The target is a bacterial head-tail adaptor protein.

Target sequence: MKSRFSRYNDGMLYVCEQRQQDTDFSAVKNARSMKDLNKILKLAYEERSKRDEDIQFAESIGRSLSMKVKTRSNEKVDSTKKITIGDKLYSIINIDHDRTAKEMYLYLEEERTIK

Starting nanobody, numbered sequentially rather than by an antibody scheme: QVQLQESGGGLVQPGGSLRLSCAASGSGAIIIDMGWYRQVPGKERELVATINILGSTQFADSARGRFTISRGNAKNTVYLQMNNLKPEDTAVYYCWSKASSRRLENTWGQGTQVTVSS

Computed backbone of the complex, before any changes:
């Protein structure tokens, strides 16, 4: 079992869902604001170095790896979610679960600054 | 646009098995993730299982050990094998996909009913 002294002291992130709309309409609010996201969870994270293979994978699927973080595993986190750290919104490129250590790695692409 | 076509739902007795299939079509974008979510009336849609383009999987605890998920490489097809089905597995099962294009990061199928009942 991996040490419980692993750090998650680089900051806090929020796991977010987009608010859903069932109707097709043209008067949609700009989906670039925080009010278009529902924060469902707050997690401490530790930033991890990006490896060459991590960068190459993102590029192979047309994405750009901005940030790699490690957190405690949480069942509410899946690939339908978005991540905010500070005023920045991130898409999830990939999630790696370490079930033995009860940790997960999130591979993030910066989408935009949220105002 | 990505379009998702589900099949394989139906009525089954407790302890039985079903295999759900879903094919993604209509996009030149790479499909990063595919999977299955389910919804019982009056409840929020919940994860069942997902699989990414590298074959890495995520399962809800309720599904782990009973369900398996697999993916066809070239066909953008995902399969959910559901074994040892229980009445609490009764729900509408939705195929989901996440494409490389951000406009297509959350695409949902129409849903297929799975009913586990004696």
């Amino acid at each position: 079992m991996k040490s419980r002294f692993s750090r998650y002291n680089d900051g806090m992130l929020y796991v977010c869902e987009q608010r859903q709309q069932d109707t097709d309409f043209s008067a949609v609010k700009n989906a670039r604001s925080m009010k278009d996201l529902n924060k469902i969870l707050k997690l401490a994270y530790e930033e991890r170095s990006k490896r060459d293979e991590d960068i190459q994978f993102a590029e192979s699927i047309g994405r750009s790896l901005s940030m790699k973080v490690k957190t405690r595993s949480n069942e509410k986190v899946d690939s339908t979610k978005k991540i905010t750290i500070g005023d920045k919104l991130y898409s999830i490129i990939n999630i790696d679960h370490d079930r033995t250590a009860k940790e997960m790695y999130l591979y993030l692409e910066e989408e935009r600054t949220i105002k | 646009q990505v379009q998702l076509q589900e099949s394989g739902g139906g009525l089954v007795q407790p302890g039985g098995s079903l295999r759900l299939s879903c094919a993604a079509s209509g996009s030149g974008a790479i499909i990063i993730d595919m999977g299955w979510y389910r919804q019982v009336p009056g409840k929020e849609r919940e994860l069942v299982a997902t699989i990414n383009i590298l074959g890495s999987t995520q399962f809800a605890d309720s599904a782990r050990g009973r369900f398996t998920i697999s993916r066809g490489n070239a066909k953008n097809t995902v399969y959910l094998q559901m074994n040892n089905l229980k009445p609490e597995d009764t729900a509408v099962y939705y195929c989901w996909s996440k494409a490389s294009s951000r406009r297509l990061e959350n695409t949902w199928g129409q849903g297929t009913q799975v009913t586990v009942s004696s």

All structures and binding changes described here are computational predictions, not experimental observations.

## Design 1: D33->N

Q: True or false: D33->N in CDR1 is predicted to cost the starting binder, our first incumbent, some of its binding.

A: True, and the predicted loss is large. Binder D33 hydrogen-bonds to target S79, whereas the variant has no reliable pose. Asparagine is similar in size but neutral, suggesting that the carboxylate matters here.

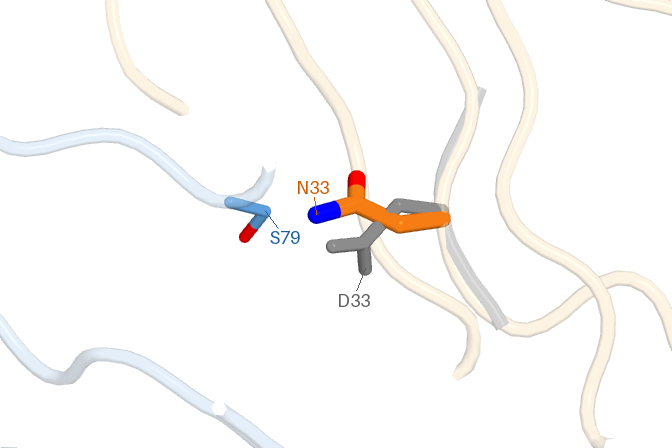
D33->N overlaid on the incumbent's pose near target S79, with the old side chain gray, the new one orange and target residues blue. Each close-up shows one of several predicted models, with close polar atoms joined by dashes; the description keeps to bonds found in a majority of the models.

## Design 2: Q58->E

Q: Is Q58->E in CDR2 expected to increase affinity?

A: No; a decrease is expected. Binder Q58 hydrogen-bonds to the backbone of target V77 and rests against D78. Glutamate instead lies against target H97 and forms a salt bridge with R99. Even so, a negative charge may be unwelcome near the target's acidic E75 and D78.

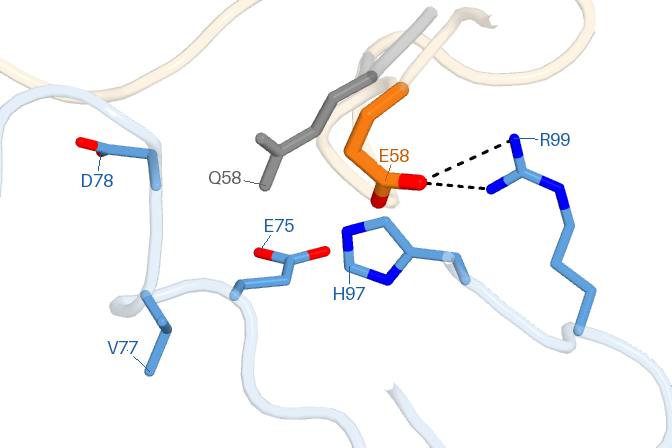
Q58->E with target E75, V77, D78, H97 and R99.

## Design 3: R102->L

Q: In your view, does R102->L in CDR3 make the binder stick better?

A: No, predicted binding stays roughly level, and the incumbent stays. Binder R102 forms salt bridges with target E109 and E111 but sits near the like-charged R63. Leucine keeps only a contact with E111, while binder I32 gains one with target R63. Lost attraction and relieved repulsion may cancel.

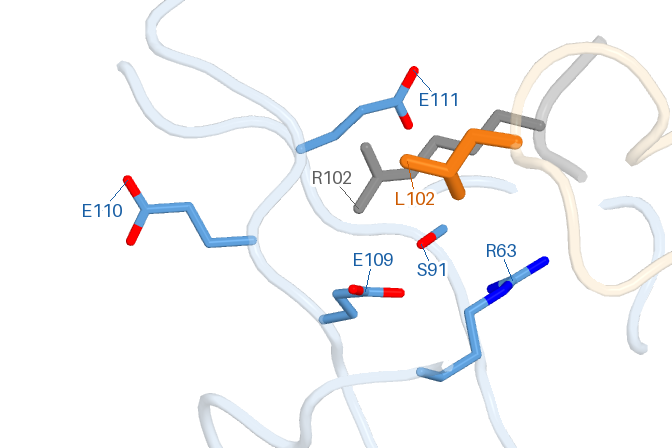
R102->L with target R63, E109 and E111.

## Design 4: T57->Q and R102->N

Q: True or false: T57->Q in CDR2 with R102->N would weaken predicted binding.

A: True, severely. Binder T57 has no lasting target contact, and asparagine cannot make the salt bridges of R102. Leucine gives those up harmlessly, however, so the contacts do not explain why this design finds no dependable pose.

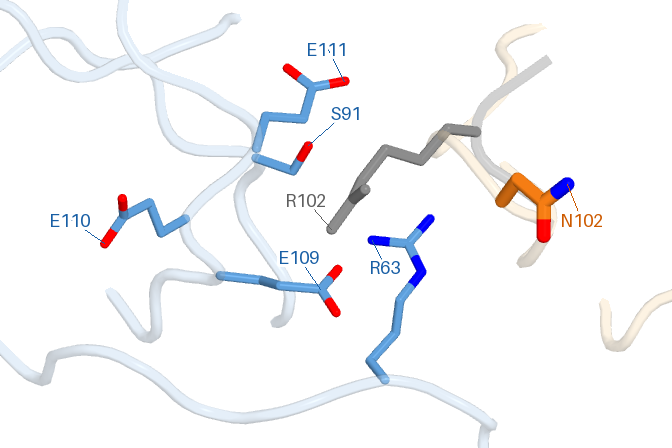
R102->N overlaid on the incumbent's pose near target R63, E109 and E111.

## Design 5: D33->Y and T57->Y

Q: Are D33->Y and T57->Y together expected to raise affinity?

A: No; a large decrease is expected, and the placement becomes uncertain. A bulky ring replaces the carboxylate that bonds to target S79. Losing D33 may be enough, as in design 1, though tyrosine at the previously noncontacting binder position 57 could contribute.

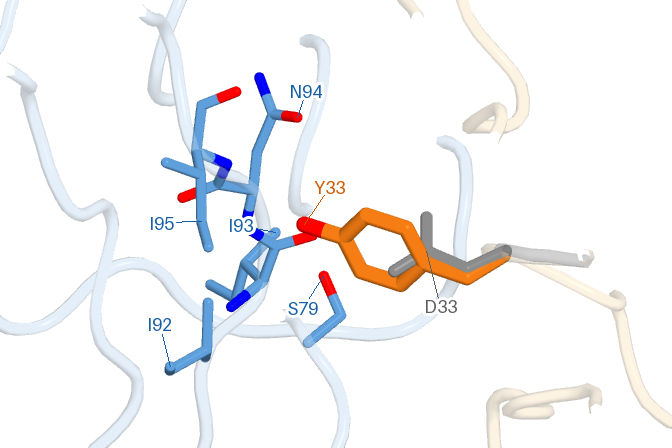
D33->Y overlaid on the incumbent's pose near target S79 and I92 to I95.

## Design 6: I32->F

Q: Would you expect I32->F in CDR1 to help the binder hold on?

A: No, predicted binding is far worse. Binder I32 makes a hydrophobic contact with I61 on a target helix. Phenylalanine is also hydrophobic, yet yields no credible pose, so the space probably suits a branched chain better than a broad ring.

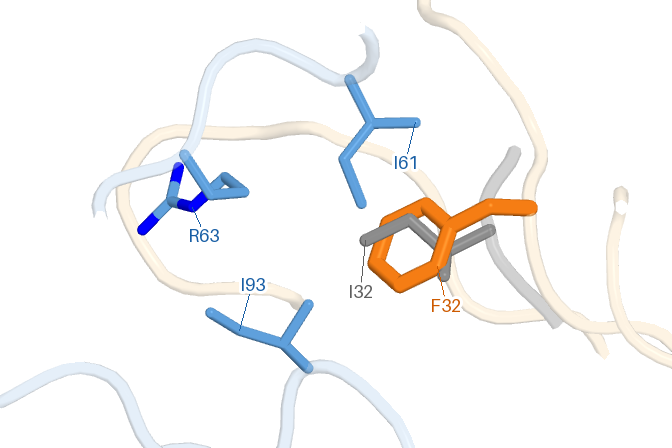
I32->F with target I61, R63 and I93.

## Design 7: N52->D and S101->Q

Q: True or false: N52->D in CDR2 with S101->Q in CDR3 would cost predicted binding.

A: True, a great deal, and no pose is trustworthy. Binder N52 hydrogen-bonds to target N94, while S101 only grazes target R63. Aspartate cannot donate a hydrogen bond as the amide can, a plausible cause, but the substitutions are not tested separately.

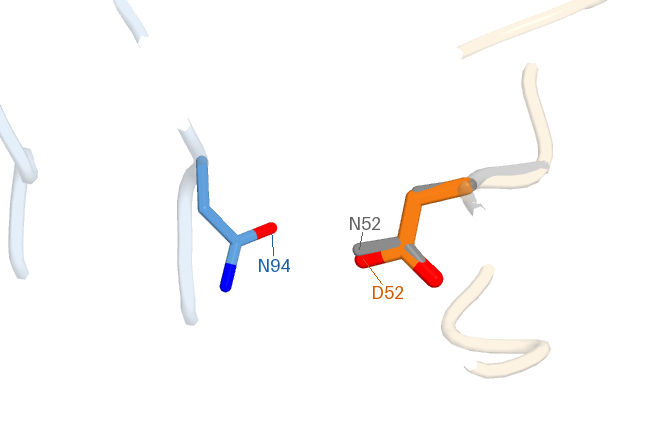
N52->D overlaid on the incumbent's pose near target N94.

## Design 8: D33->N and L54->F

Q: Is affinity expected to rise when D33->N is paired with L54->F in CDR2?

A: No; it is expected to fall sharply. In the incumbent, D33 bonds to target S79 and L54 leans on target F57. The variant cannot be placed reliably, but D33->N does that alone, so we learn little about phenylalanine at binder position 54.

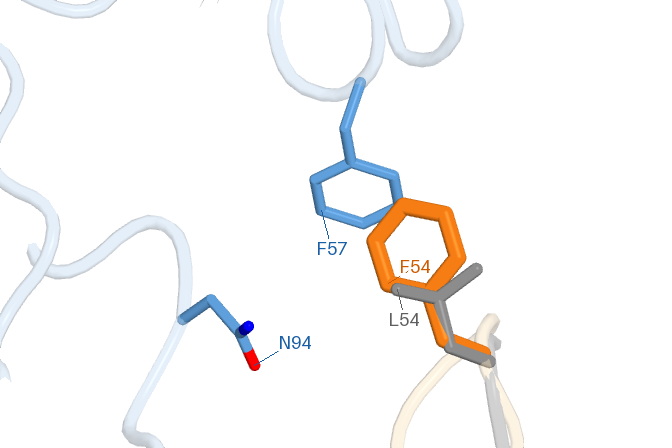
L54->F overlaid on the incumbent's pose near target F57 and N94.

## Design 9: N52->T and K98->S

Q: What is your view of N52->T with K98->S in CDR3: does the binder stick better?

A: No, it is predicted to bind much less well, with no settled pose. Binder K98 hydrogen-bonds to the backbone of target S79 and I92, and N52 to target N94. Both replacements are shorter and may fall short of these partners.

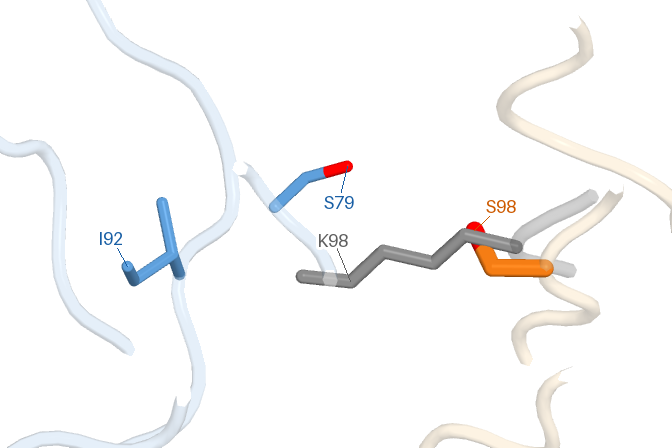
K98->S with target S79 and I92.

## Design 10: S56->P and S100->D

Q: True or false: S56->P in CDR2 with S100->D in CDR3 would reduce predicted binding.

A: True, by a wide margin, leaving the pose unresolved. Binder S56 has no stable target contact, and S100 bonds through its backbone to target R63. Proline may distort CDR2, or aspartate may fit poorly despite the nearby positive charge.

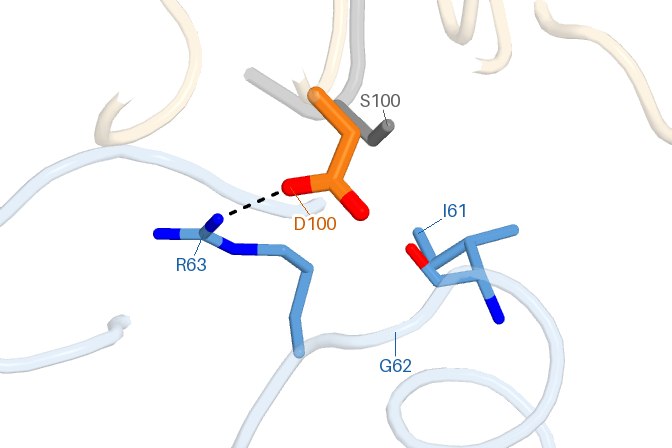
S100->D with target I61, G62 and R63.

## Design 11: I53->G

Q: Is I53->G in CDR2 expected to increase affinity?

A: No; little change is expected, and the incumbent stays. Glycine gives up the contact of binder I53 with target F57, and the pose shifts. Binder Q58 trades its contact with target D78 for a hydrogen bond to H97, L47 reaches target D78, and S100 bonds to the target's I61 backbone, while A99 loses its bond to target R63. The new contacts may offset the losses.

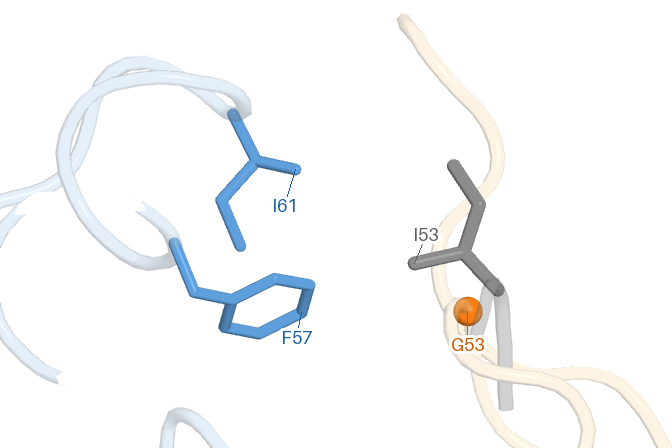
I53->G with target F57 and I61.

## Design 12: W96->H

Q: Do you think W96->H in CDR3 makes the binder stick better?

A: Yes, predicted binding improves greatly, and this becomes the incumbent. Binder W96 lies against target S79 and T80; histidine touches only T80. The binder resettles, with Q58 bonding to target H97. Binder S100 bonds to the target's I61 backbone and R63, while the backbone bonds from binder A99 and S100 to R63 disappear.

Design 11 shifts similarly without benefit, so those changes are probably not the whole explanation. A smaller, more polar ring may simply suit this polar target loop.

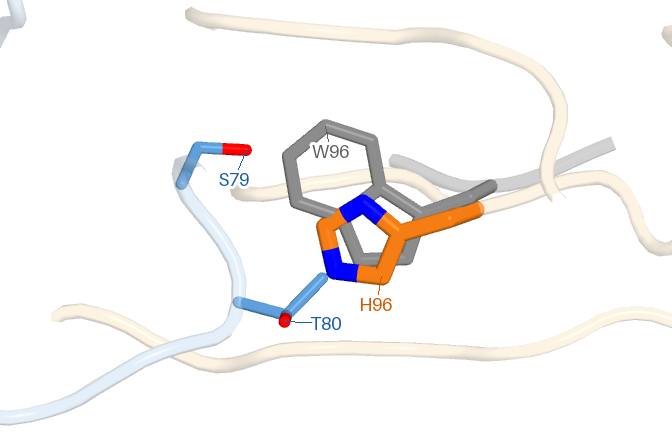
W96->H with target S79 and T80.

## Design 13: I30->S and D33->S

Q: True or false: I30->S with D33->S, both in CDR1, would cost the new incumbent predicted binding.

A: True, heavily, and no convincing pose remains. Binder I30 touches target I61, and D33 bonds to target S79. Serine offers neither the hydrophobic surface of one nor the charge of the other, so either loss could be responsible.

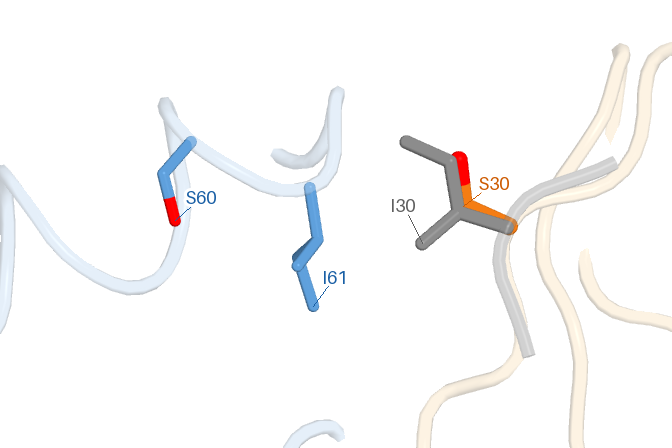
I30->S overlaid on the incumbent's pose near target S60 and I61.

## Design 14: H96->R and L104->V

Q: Are H96->R and L104->V, both in CDR3, expected to increase affinity?

A: No; a steep decrease is expected, with no reliable placement. Binder H96 sits against target T80, and L104 against target R63, S91 and I93. Arginine may be too long or too charged for the first site, and valine too short for the second.

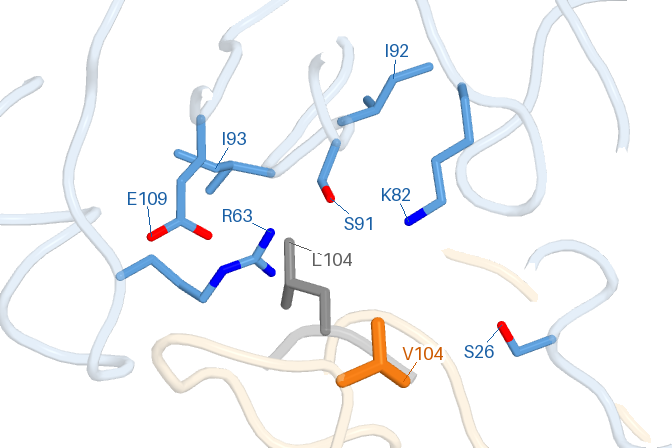
L104->V with target R63, S91, I93 and neighbouring residues.

## Design 15: I32->Y and S100->N

Q: Would you say I32->Y with S100->N gives the binder a better grip?

A: No, predicted binding is much worse, and the pose is uncertain. Binder I32 touches target I61, while S100 bonds to that residue's backbone and to target R63. Tyrosine may crowd the site as phenylalanine seems to in design 6, which leaves the effect of asparagine unclear.

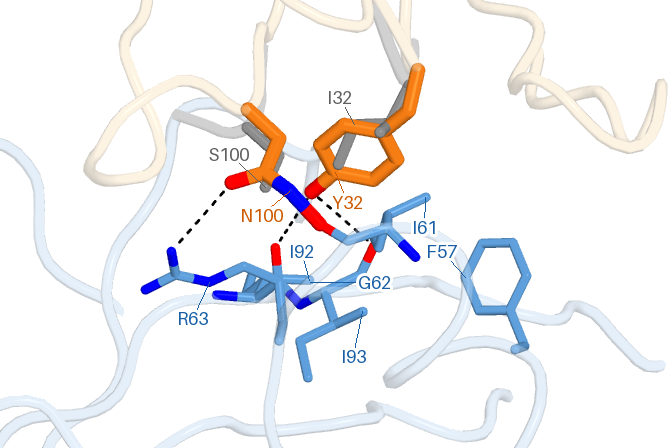
S100->N and I32->Y with target F57, I61, R63 and I93.

## Design 16: Q58->F and K98->Y

Q: True or false: Q58->F with K98->Y would cost the binder some predicted binding.

A: False; it is predicted to gain binding and becomes the incumbent. Binder F58 gives up glutamine's hydrogen bonds to target V77 and H97, instead resting against E75 and H97. Binder Y98 loses lysine's bond to the target's S79 backbone but still touches S79, bonds to the I92 backbone and adds packing against I92.

Elsewhere, binder N106 replaces Y37 against target T80, and L104 leaves target I93. Broad, uncharged rings may repay the lost hydrogen bonds, though neither substitution can be credited alone.

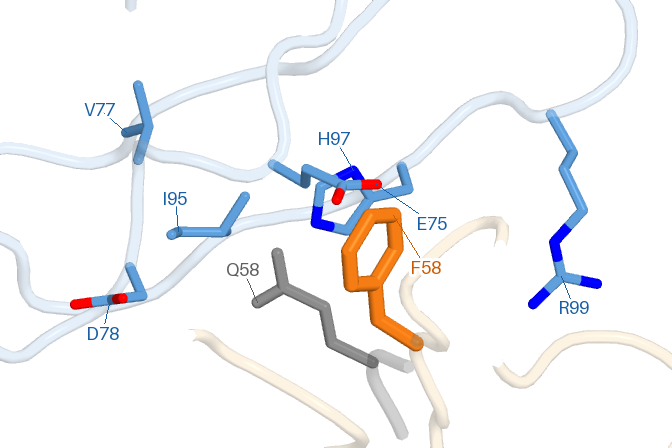
Q58->F with target E75, V77, D78, H97 and R99.

## Design 17: L54->F and R102->G

Q: Is L54->F with R102->G expected to increase affinity?

A: Yes, an increase is expected, and both are carried forward. Binder F54 keeps leucine's contact with target F57 and extends to N94. Binder R102 by now only brushes target R63, whereas G102 bonds to it through the backbone. Binder I32 also reaches target N94, L47 meets target E75, and N52 bonds to the target's I95 backbone. Wider packing, a more flexible CDR3, or both could explain the gain.

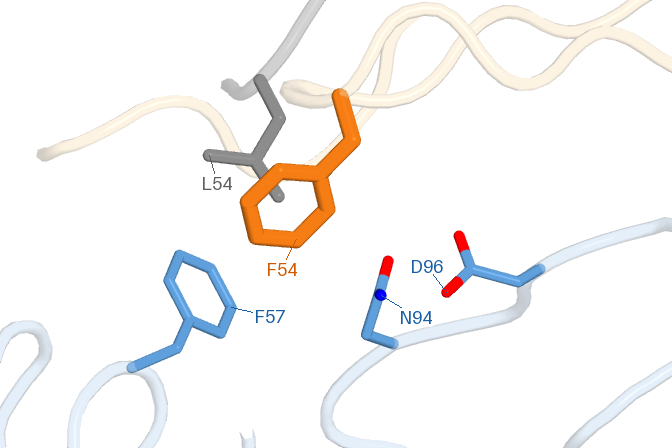
L54->F with target F57, N94 and D96.

## What the target wants

Design 17 is the best overall, combining L54->F, Q58->F, W96->H, K98->Y and R102->G. It has a confidently modelled interface and is predicted to bind far better than the starting nanobody.

Final sequence: QVQLQESGGGLVQPGGSLRLSCAASGSGAIIIDMGWYRQVPGKERELVATINIFGSTFFADSARGRFTISRGNAKNTVYLQMNNLKPEDTAVYYCHSYASSGRLENTWGQGTQVTVSS

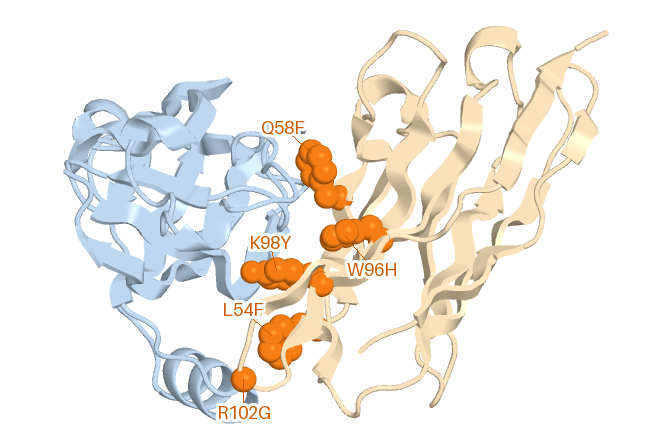
The whole final complex, with the target pale blue, the binder pale orange and side chains that differ from the start as orange spheres.

Around the target's S79 and T80, the predictions favor aspartate at binder position 33 and histidine over tryptophan at 96, the largest single gain. Binder Y37 holds neighbouring target D78. Against the target's helical F57 and I61, they favor hydrophobic side chains, especially isoleucine at binder position 32, although I53 appears dispensable.

Along the target's strands, the favored design has binder N52 bonding to N94, I95 and D96, with aromatic rings at 54, 58 and 98 meeting target N94, H97 and I92, respectively. Near target R63, it has small residues at binder positions 100 and 102 and leucine at 104. These preferences rest on paired substitutions and are less certain.

The predictions argue against replacing binder D33, putting an aromatic ring at 32 or placing glutamate at 58. Salt bridges alone are a poor guide here: one appears in a design predicted to bind worse, and those of binder R102 can go at little predicted cost.